Designing a minibinder against nitrite reductase

The target is nitrite reductase (NO-forming) from Verrucomicrobiaceae.

Target sequence: MKKLVTHLLAAACVLPLSSLVHADDSASISRGQAVYMQVCFACHQPTGMGLPPMFPALASSDWVNAKKPDRIIRMVLHGFTGPITINGKPFTSPAPLMPAQGNALNDAQIADVLTYVRNSFGNKADAVTPDQVKAIREAEKARTAMWTEAEITKIPTE

Starting binder sequence: MKFEELTLEELKELFEKDPKAYAEYMIAFNKEKLRKIKNGESPYNYTEEHIENIEIVKELYKAYAKKHELQ

In silico complex, binder last:
């Protein structure tokens, strides 16, 4: 009596290309959310909508969604002070400043939190890498002052 | 008195549905952050400027909580 060999054909696990493309971004986003919850959300809120008039929104921000993340990396590293124009609208906060995070956060943590912000709150932009943060930290290592809008808009967005 | 951190999803819901309770959570959260910094328990290297900012944000949430208590 021949045993009927029933092979459960293991379906070939062909991961969709979109899943493979997003694998590193998903891990970075998850680590970045943890950093956001410790450092950023008290001002920018769980929704990324900020707390007007004190703290600006990150949601749908032209600063966050810029092609190059170079401006927001600088803002995180050395802080930002003074009025800012977001999506063509002026924002002037009575709060004293966005403090520098460069001494509190390493390059990977800054890359991860900016990747989270650039892919949360309705934003969609390229991930930030630790190497991008490292390069800008080195380029700005002599800087001691916070950024102002007049200075930081000299940095390219493209 | 032990502070328990809410998840991001719980915070989003609390912020939307109960602004006063959210503000009270944020007061407690910032108090706990300051305690961790003072006791060397923070994983981050906060400056005096950060500490001052955390105090300011805590006071803003006290005002926010009082605003929603009166509504």
């Amino acid at each position: 009596m021949k045993k009927l060999v029933t092979h459960l054909l293991a379906a070939a696990c062909v991961l969709p290309l979109s899943s493979l493309v997003h694998a590193d971004d998903s891990a970075s986003i998850s680590r970045g959310q943890a950093v956001y919850m410790q450092v950023c959300f008290a001002c920018h809120q769980p929704t990324g909508m900020g707390l007007p008039p004190m703290f600006p929104a990150l949601a749908s921000s032209d600063w966050v969604n810029a092609k190059k993340p170079d401006r927001i990396i600088r803002m995180v590293l050395h802080g930002f002070t003074g009025p800012i124009t977001i999506n063509g609208k002026p924002f002037t906060s009575p709060a004293p400043l966005m403090p520098a995070q460069g001494n509190a956060l390493n390059d990977a943590q800054i890359a991860d939190v900016l990747t989270y912000v650039r892919n949360s709150f309705g934003n969609k932009a390229d991930a930030v890498t630790p190497d991008q943060v490292k390069a800008i930290r080195e380029a700005e290592k002599a800087r001691t002052a916070m950024w102002t809008e007049a200075e930081i808009t000299k940095i390219p967005t493209e | 008195m032990k502070f328990e951190e809410l998840t991001l999803e719980e915070l989003k819901e609390l912020f939307e549905k109960d602004p006063k309770a959210y503000a009270e959570y944020m007061i407690a959260f910032n108090k706990e952050k300051l305690r961790k910094i003072k006791n060397g328990e923070s994983p981050y290297n906060y400056t005096e400027e950060h500490i001052e900012n955390i105090e300011i944000v805590k006071e803003l949430y006290k005002a926010y909580a009082k605003k929603h208590e009166l509504q």

All structures and effects on binding described here are computed, not measured.

1. Would L11A tighten or loosen the grip on the target? Prediction: Neither, likely. In the binder's first helix, Leu11 rests against target Phe41 and Pro46, while the shorter alanine keeps only Phe41. Binder Leu8 now also reaches that ring, which may compensate. The starting design remains the parent, the best design so far.

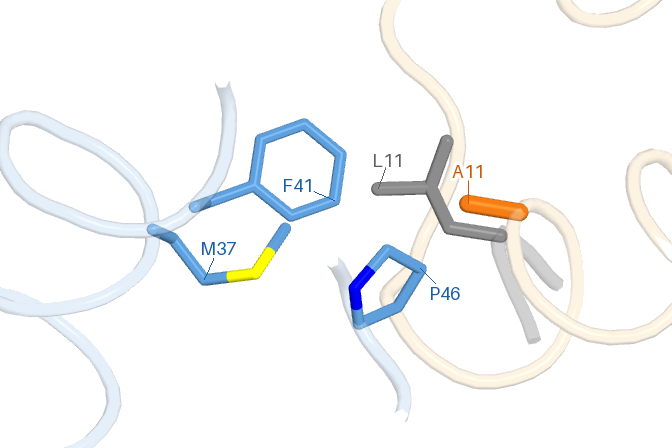
L11A near target Phe41 and Pro46, with the old side chain gray, the new one orange and target residues blue. The close-ups each come from a single predicted structure, whose polar contacts are dashed; some don't hold up in repeat predictions, and the text doesn't count them.

2. What do F15Y and Y61Q together do to binding? Prediction: They leave it about unchanged. In the binder's third helix, Gln61 preserves the hydrogen bond to target Gln45 but gives up the Ala42 backbone bond and Leu51 packing. Binder Tyr15 settles against target Thr47, so gains may offset losses. Neither replacement is kept.

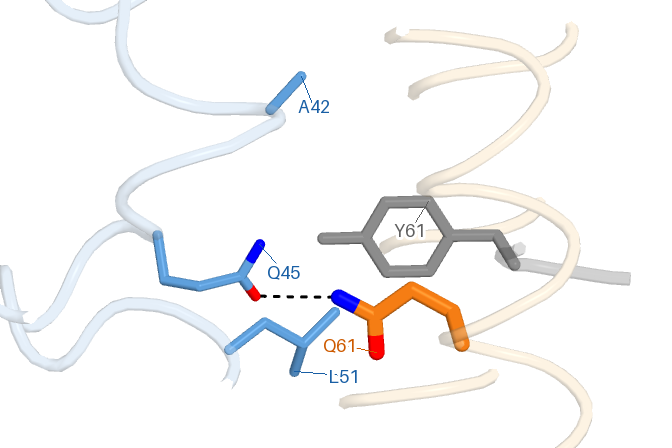
Y61Q beside target Ala42, Gln45 and Leu51.

3. Is binding worse or better with K33I and L60W? Prediction: Worse. In the parent, second-helix Lys33 hydrogen-bonds to the backbone of target Gln38, and Leu60 lies against target Met54 and Phe55. Isoleucine's side chain cannot make that bond, and tryptophan may be too bulky. The candidate cannot be placed reliably on the target, so both explanations are conjecture. The parent stays.

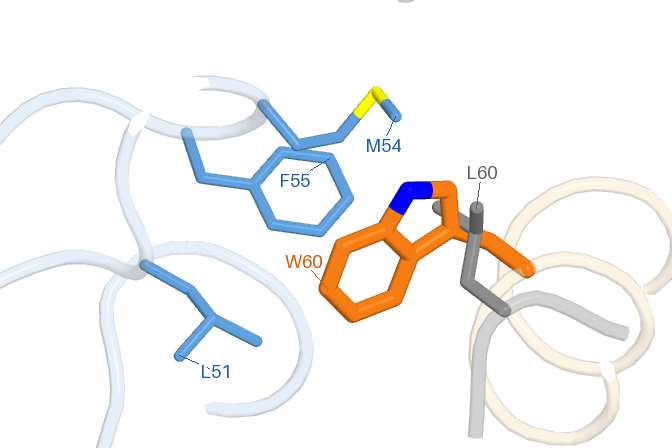
L60W with target Leu51, Met54 and Phe55.

4. Would Y22L, Y46S and E49V tighten or loosen the grip? Prediction: Loosen it. The parent's Tyr22 hydrogen-bonds to target Gln45 and leans on Pro46, its Glu49 meets target Leu97, and its loop residue Tyr46 only grazes the surface. Losing the hydrogen bond may hurt, but with three replacements and no trustworthy complex, the cause is unresolved. All are dropped.

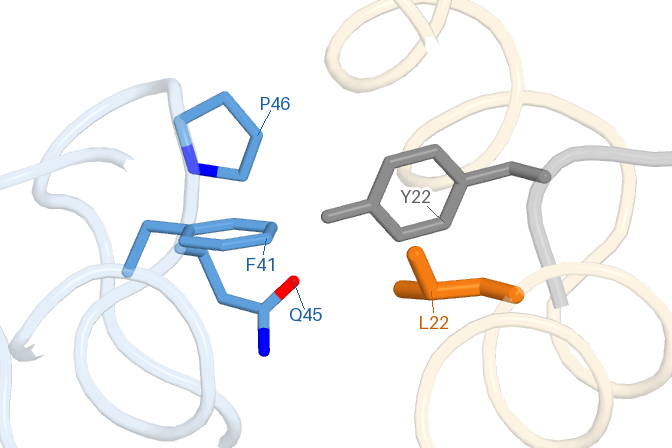
Y22L with target Phe41, Gln45 and Pro46.

5. What does L8P do to binding? Prediction: It leaves binding much the same. Binder Leu8 touches target Gln33, Met37 and Pro46, whereas proline retains only Met37. Proline often strains helices, yet seems tolerated here, perhaps helped by new contacts elsewhere, such as binder Tyr46 against target Ala104. The parent keeps leucine.

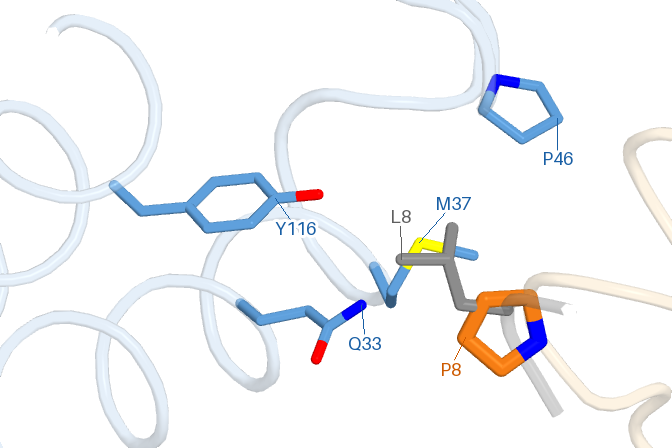
L8P near target Gln33, Met37 and Pro46.

6. Is binding to the target worse or better with H50Y? Prediction: Better. His50, in the binder's third helix, hydrogen-bonds to target Gln101 and the Ala100 backbone. Tyrosine bonds instead to the backbone of target Gln38 and Val39, keeps the Pro99 contact and adds packing against Val39. Its longer reach plausibly bridges a target helix and loop, outweighing contacts lost elsewhere. This candidate becomes the parent.

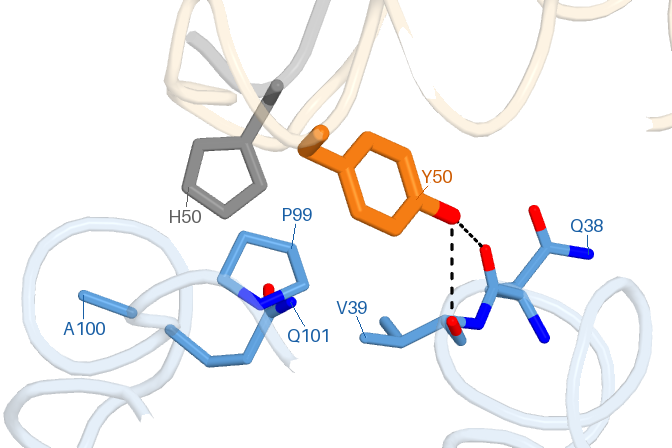
H50Y among target Gln38, Val39, Pro99, Ala100 and Gln101.

7. Would Y61F tighten or loosen the grip? Prediction: Tighten it, greatly. Without its hydroxyl, the binder's ring trades a hydrogen bond to target Gln45 for packing against it, and still meets Leu51. Binder Asn53 and Val57 also gain contacts with target Phe55 and Cys43, respectively. Perhaps the hydroxyl's bond does not repay the cost of shedding water, and a plain ring lets the helix seat better. Y61F is carried forward.

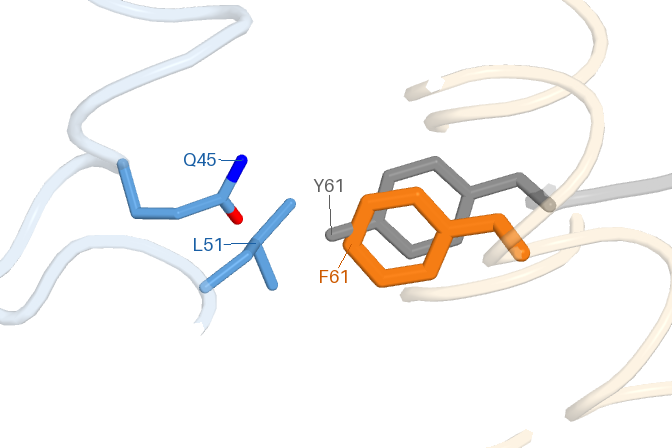
Y61F beside target Gln45 and Leu51.

8. What do L8T, M26Y and Y50Q do to binding? Prediction: They impair it severely. In the parent, Leu8 covers target Gln33, Met37 and Pro46, Met26 meets target Phe41, and Tyr50 spans target Val39 and Pro99. Smaller polar residues could weaken this packing, and tyrosine could crowd Phe41, but no dependable bound structure emerges to distinguish these possibilities. The parent stands.

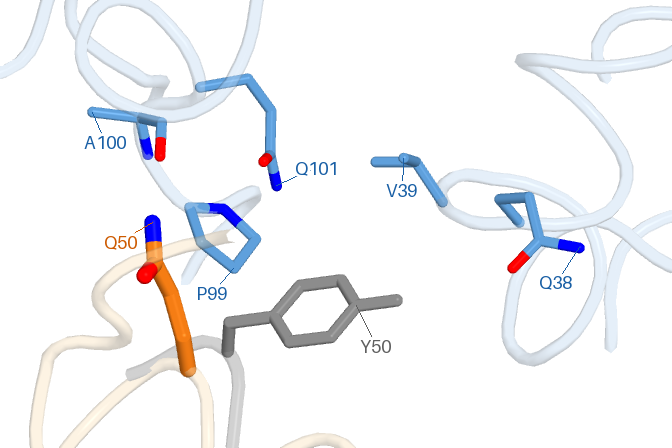
Y50Q, with the candidate laid onto the parent's pose, near target Val39, Pro99 and Gln101.

9. Is binding worse or better with L11A and F15E? Prediction: Better. Binder Ala11 touches target Phe41 and Pro46, as leucine does. Binder Phe15 has no consistent partner, and Glu15 merely brushes target Gln45, Pro46 and Thr47, so the contacts do not explain the gain. L11A alone is neutral in candidate 1, which points toward F15E, although that comparison uses a different parent. Both are kept.

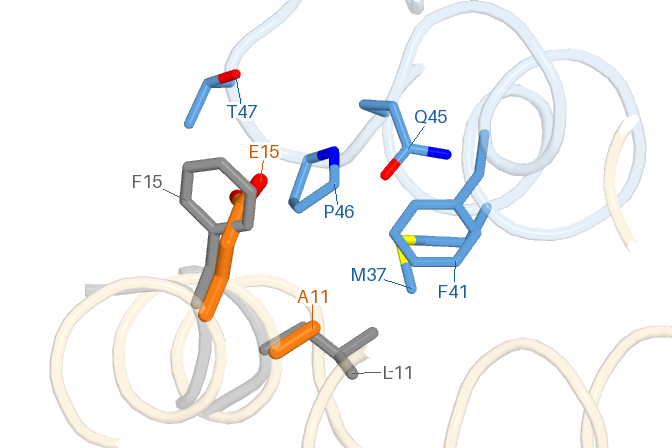
L11A and F15E near target Phe41, Gln45, Pro46 and Thr47.

10. Would N30Y, K33L and V57F tighten or loosen the grip? Prediction: Loosen it, sharply. Binder Tyr30 gains hydrogen bonds to target Gln45 and the Ala42 backbone, but K33L removes the bond to target Gln38. Binder Phe57 meets the same target residues as valine (Ala42, Cys43, Leu51 and Phe55), so its bulk may wedge the surfaces apart. New hydrogen bonds evidently guarantee nothing, and the candidate is discarded.

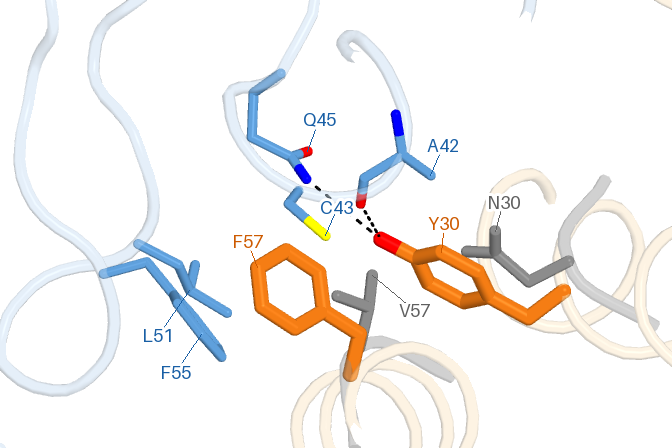
V57F and N30Y with target Ala42, Cys43, Gln45, Leu51 and Phe55.

11. What does Y44V do to binding? Prediction: It makes little difference. Tyr44, in a binder loop, lies across target Gln38, Val39, Ala104 and Leu105. Valine reaches only Gln38 and Ala104, suggesting that the ring's wider coverage contributes little. The parent is retained.

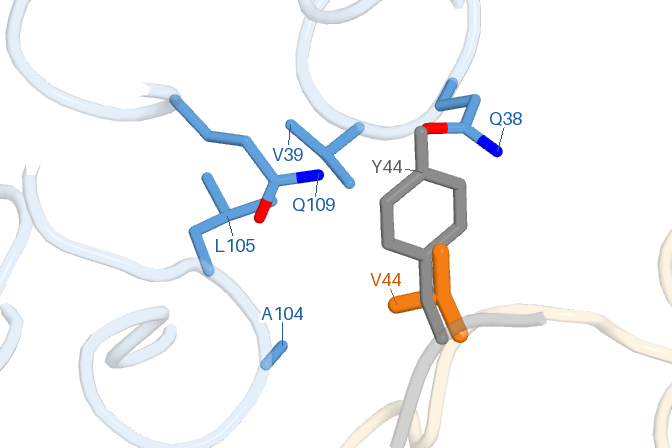
Y44V near target Gln38, Val39, Ala104 and Leu105.

12. Is binding worse or better when Y44V comes with Y46F and Y64R? Prediction: Better. Binder Val44 keeps only target Ala104. Binder Phe46 loses tyrosine's bond to the target's Gln38 backbone but stays against Val39, while binder Arg64 skims target Leu51 and Pro52, where tyrosine has no stable contact. Since Y44V alone is neutral, the gain probably needs at least one of the other replacements, though the contacts offer no clear reason. All three enter the parent.

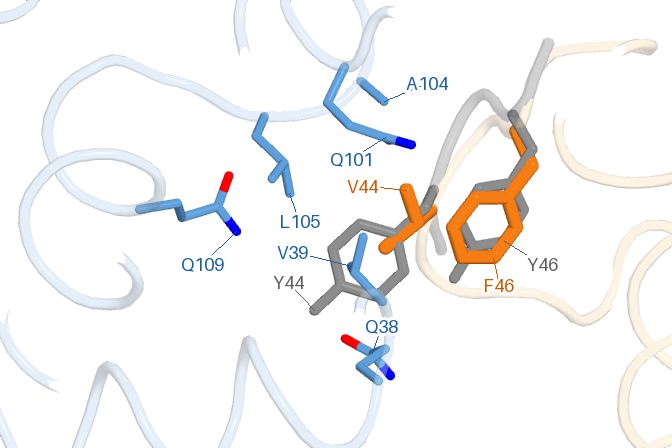
Y44V and Y46F near target Gln38, Val39 and Ala104.

13. Would Y22F, V57R and F61I tighten or loosen the grip? Prediction: Loosen it, by a wide margin. Binder Phe22 still touches target Gln45 but loses the hydrogen bond. Binder Arg57 brings a charge into the largely nonpolar patch of target Ala42, Cys43 and Phe55, and binder Ile61 leaves target Gln45 and scarcely reaches Leu51. Any of these could be costly, and none is kept.

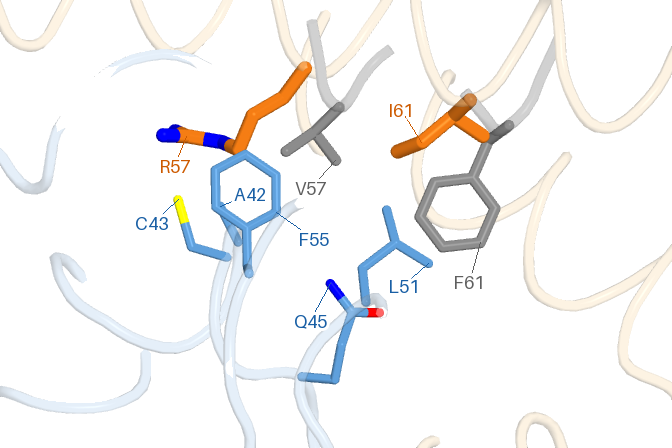
V57R and F61I with target Ala42, Cys43, Gln45, Leu51 and Phe55.

14. What do Y22L, T47F and Y50F do to binding? Prediction: They impair it greatly. Binder positions 22 and 50 lose their hydrogen bonds to target Gln45 and the Val39 backbone, respectively. The ring at 50 moves to target Ala42, Cys43 and Phe55, while binder Phe47 takes up target Pro99. The hydroxyls may help hold the binder in register, though the new bulk at 47 could also drive the shift. The parent stays.

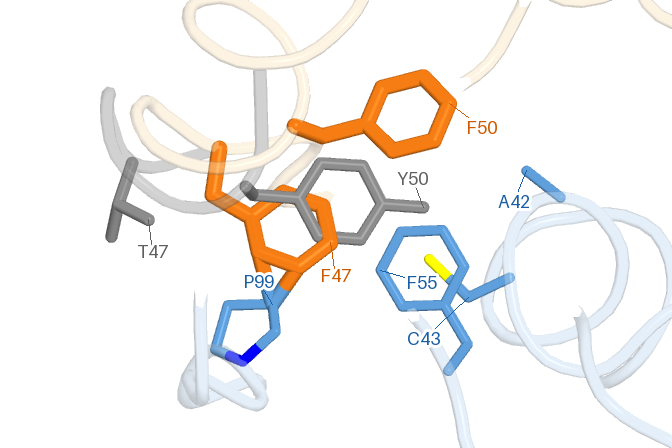
Y50F and T47F, with the parent laid onto the new pose, near target Ala42, Cys43, Phe55 and Pro99.

15. Is binding to the target worse or better with E49L? Prediction: Much worse. Glu49, in the binder's third helix, lies along target Leu97 and Pro99. Leucine hardly reaches Pro99, and binder Ile56 loses target Phe55. Glutamate may suit this spot because its carbon chain packs while its charged tip stays in water. Nonpolar neighbors need not call for a nonpolar replacement, and Glu49 remains.

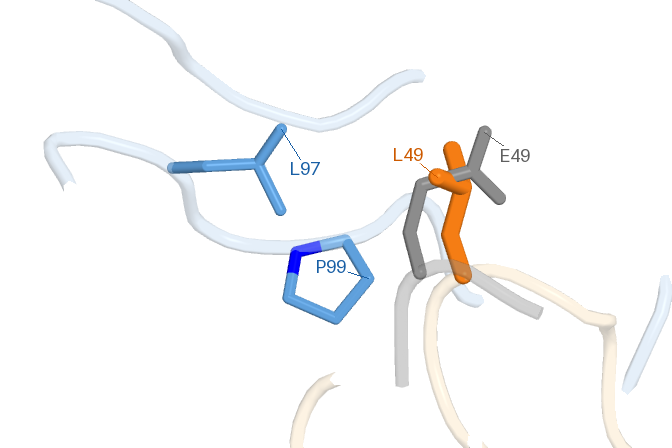
E49L beside target Leu97 and Pro99.

16. Would K31E tighten or loosen the grip? Prediction: Neither, likely. At this position in the binder's second helix, neither lysine nor glutamate makes lasting contact with the target, which is probably why reversing the charge matters so little. The replacement is not adopted.

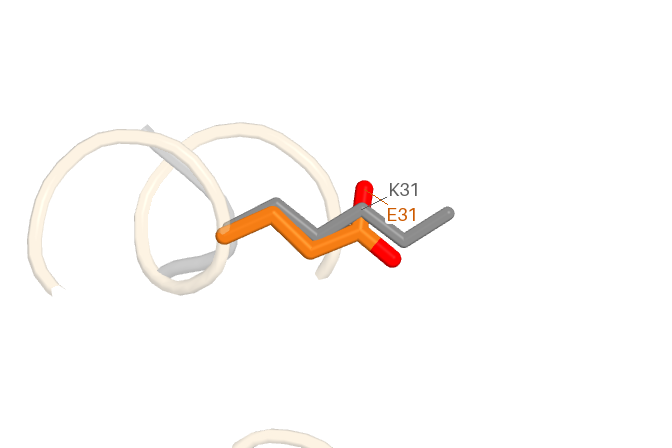
K31E, with no target residue close enough to be drawn.

The best design overall is candidate 12, which carries L11A, F15E, Y44V, Y46F, H50Y, Y61F and Y64R. Its interface is modelled with confidence, and its predicted binding is far better than that of the starting design.

Final binder sequence: MKFEELTLEEAKELEEKDPKAYAEYMIAFNKEKLRKIKNGESPVNFTEEYIENIEIVKELFKARAKKHELQ

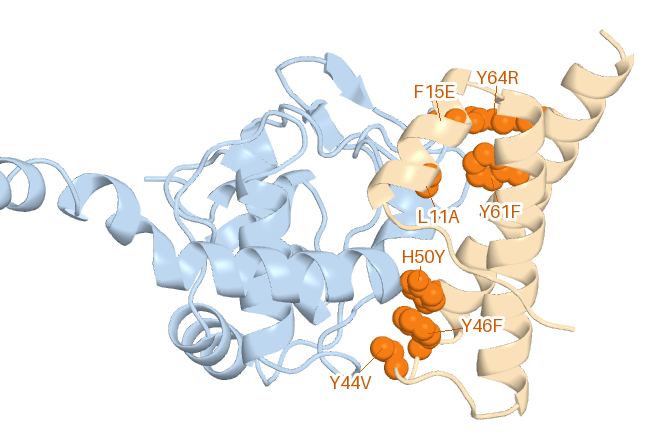
The whole final complex, with the target pale blue, the binder pale orange and side chains that differ from the start as orange spheres.

So what does this target want from a binder? The predictions speak most clearly about the binder's third helix. They favor tyrosine at 50, bonding to the backbone of target Val39 while touching Pro99, phenylalanine at 61 against target Gln45 and Leu51, and glutamate over leucine at 49. Binder Ile56, Val57 and Leu60 supply aliphatic cover for the patch around target Leu51, Met54 and Phe55.

Elsewhere, the favored design surrounds target Phe41 and Pro46 with nonpolar side chains at binder positions 8, 11, 26 and 29, and keeps hydrogen bonds from binder Tyr22 and Lys33 to target Gln45 and the Gln38 backbone. Smaller residues suffice at binder positions 11 and 44, while its Glu15, Phe46 and Arg64 are supported only in combination.

With less certainty, because these replacements come in groups, the predictions favor avoiding bulk or charge at binder position 57, large rings at 26 and 60, and the loss of hydrogen bonds at 22, 33 and 50.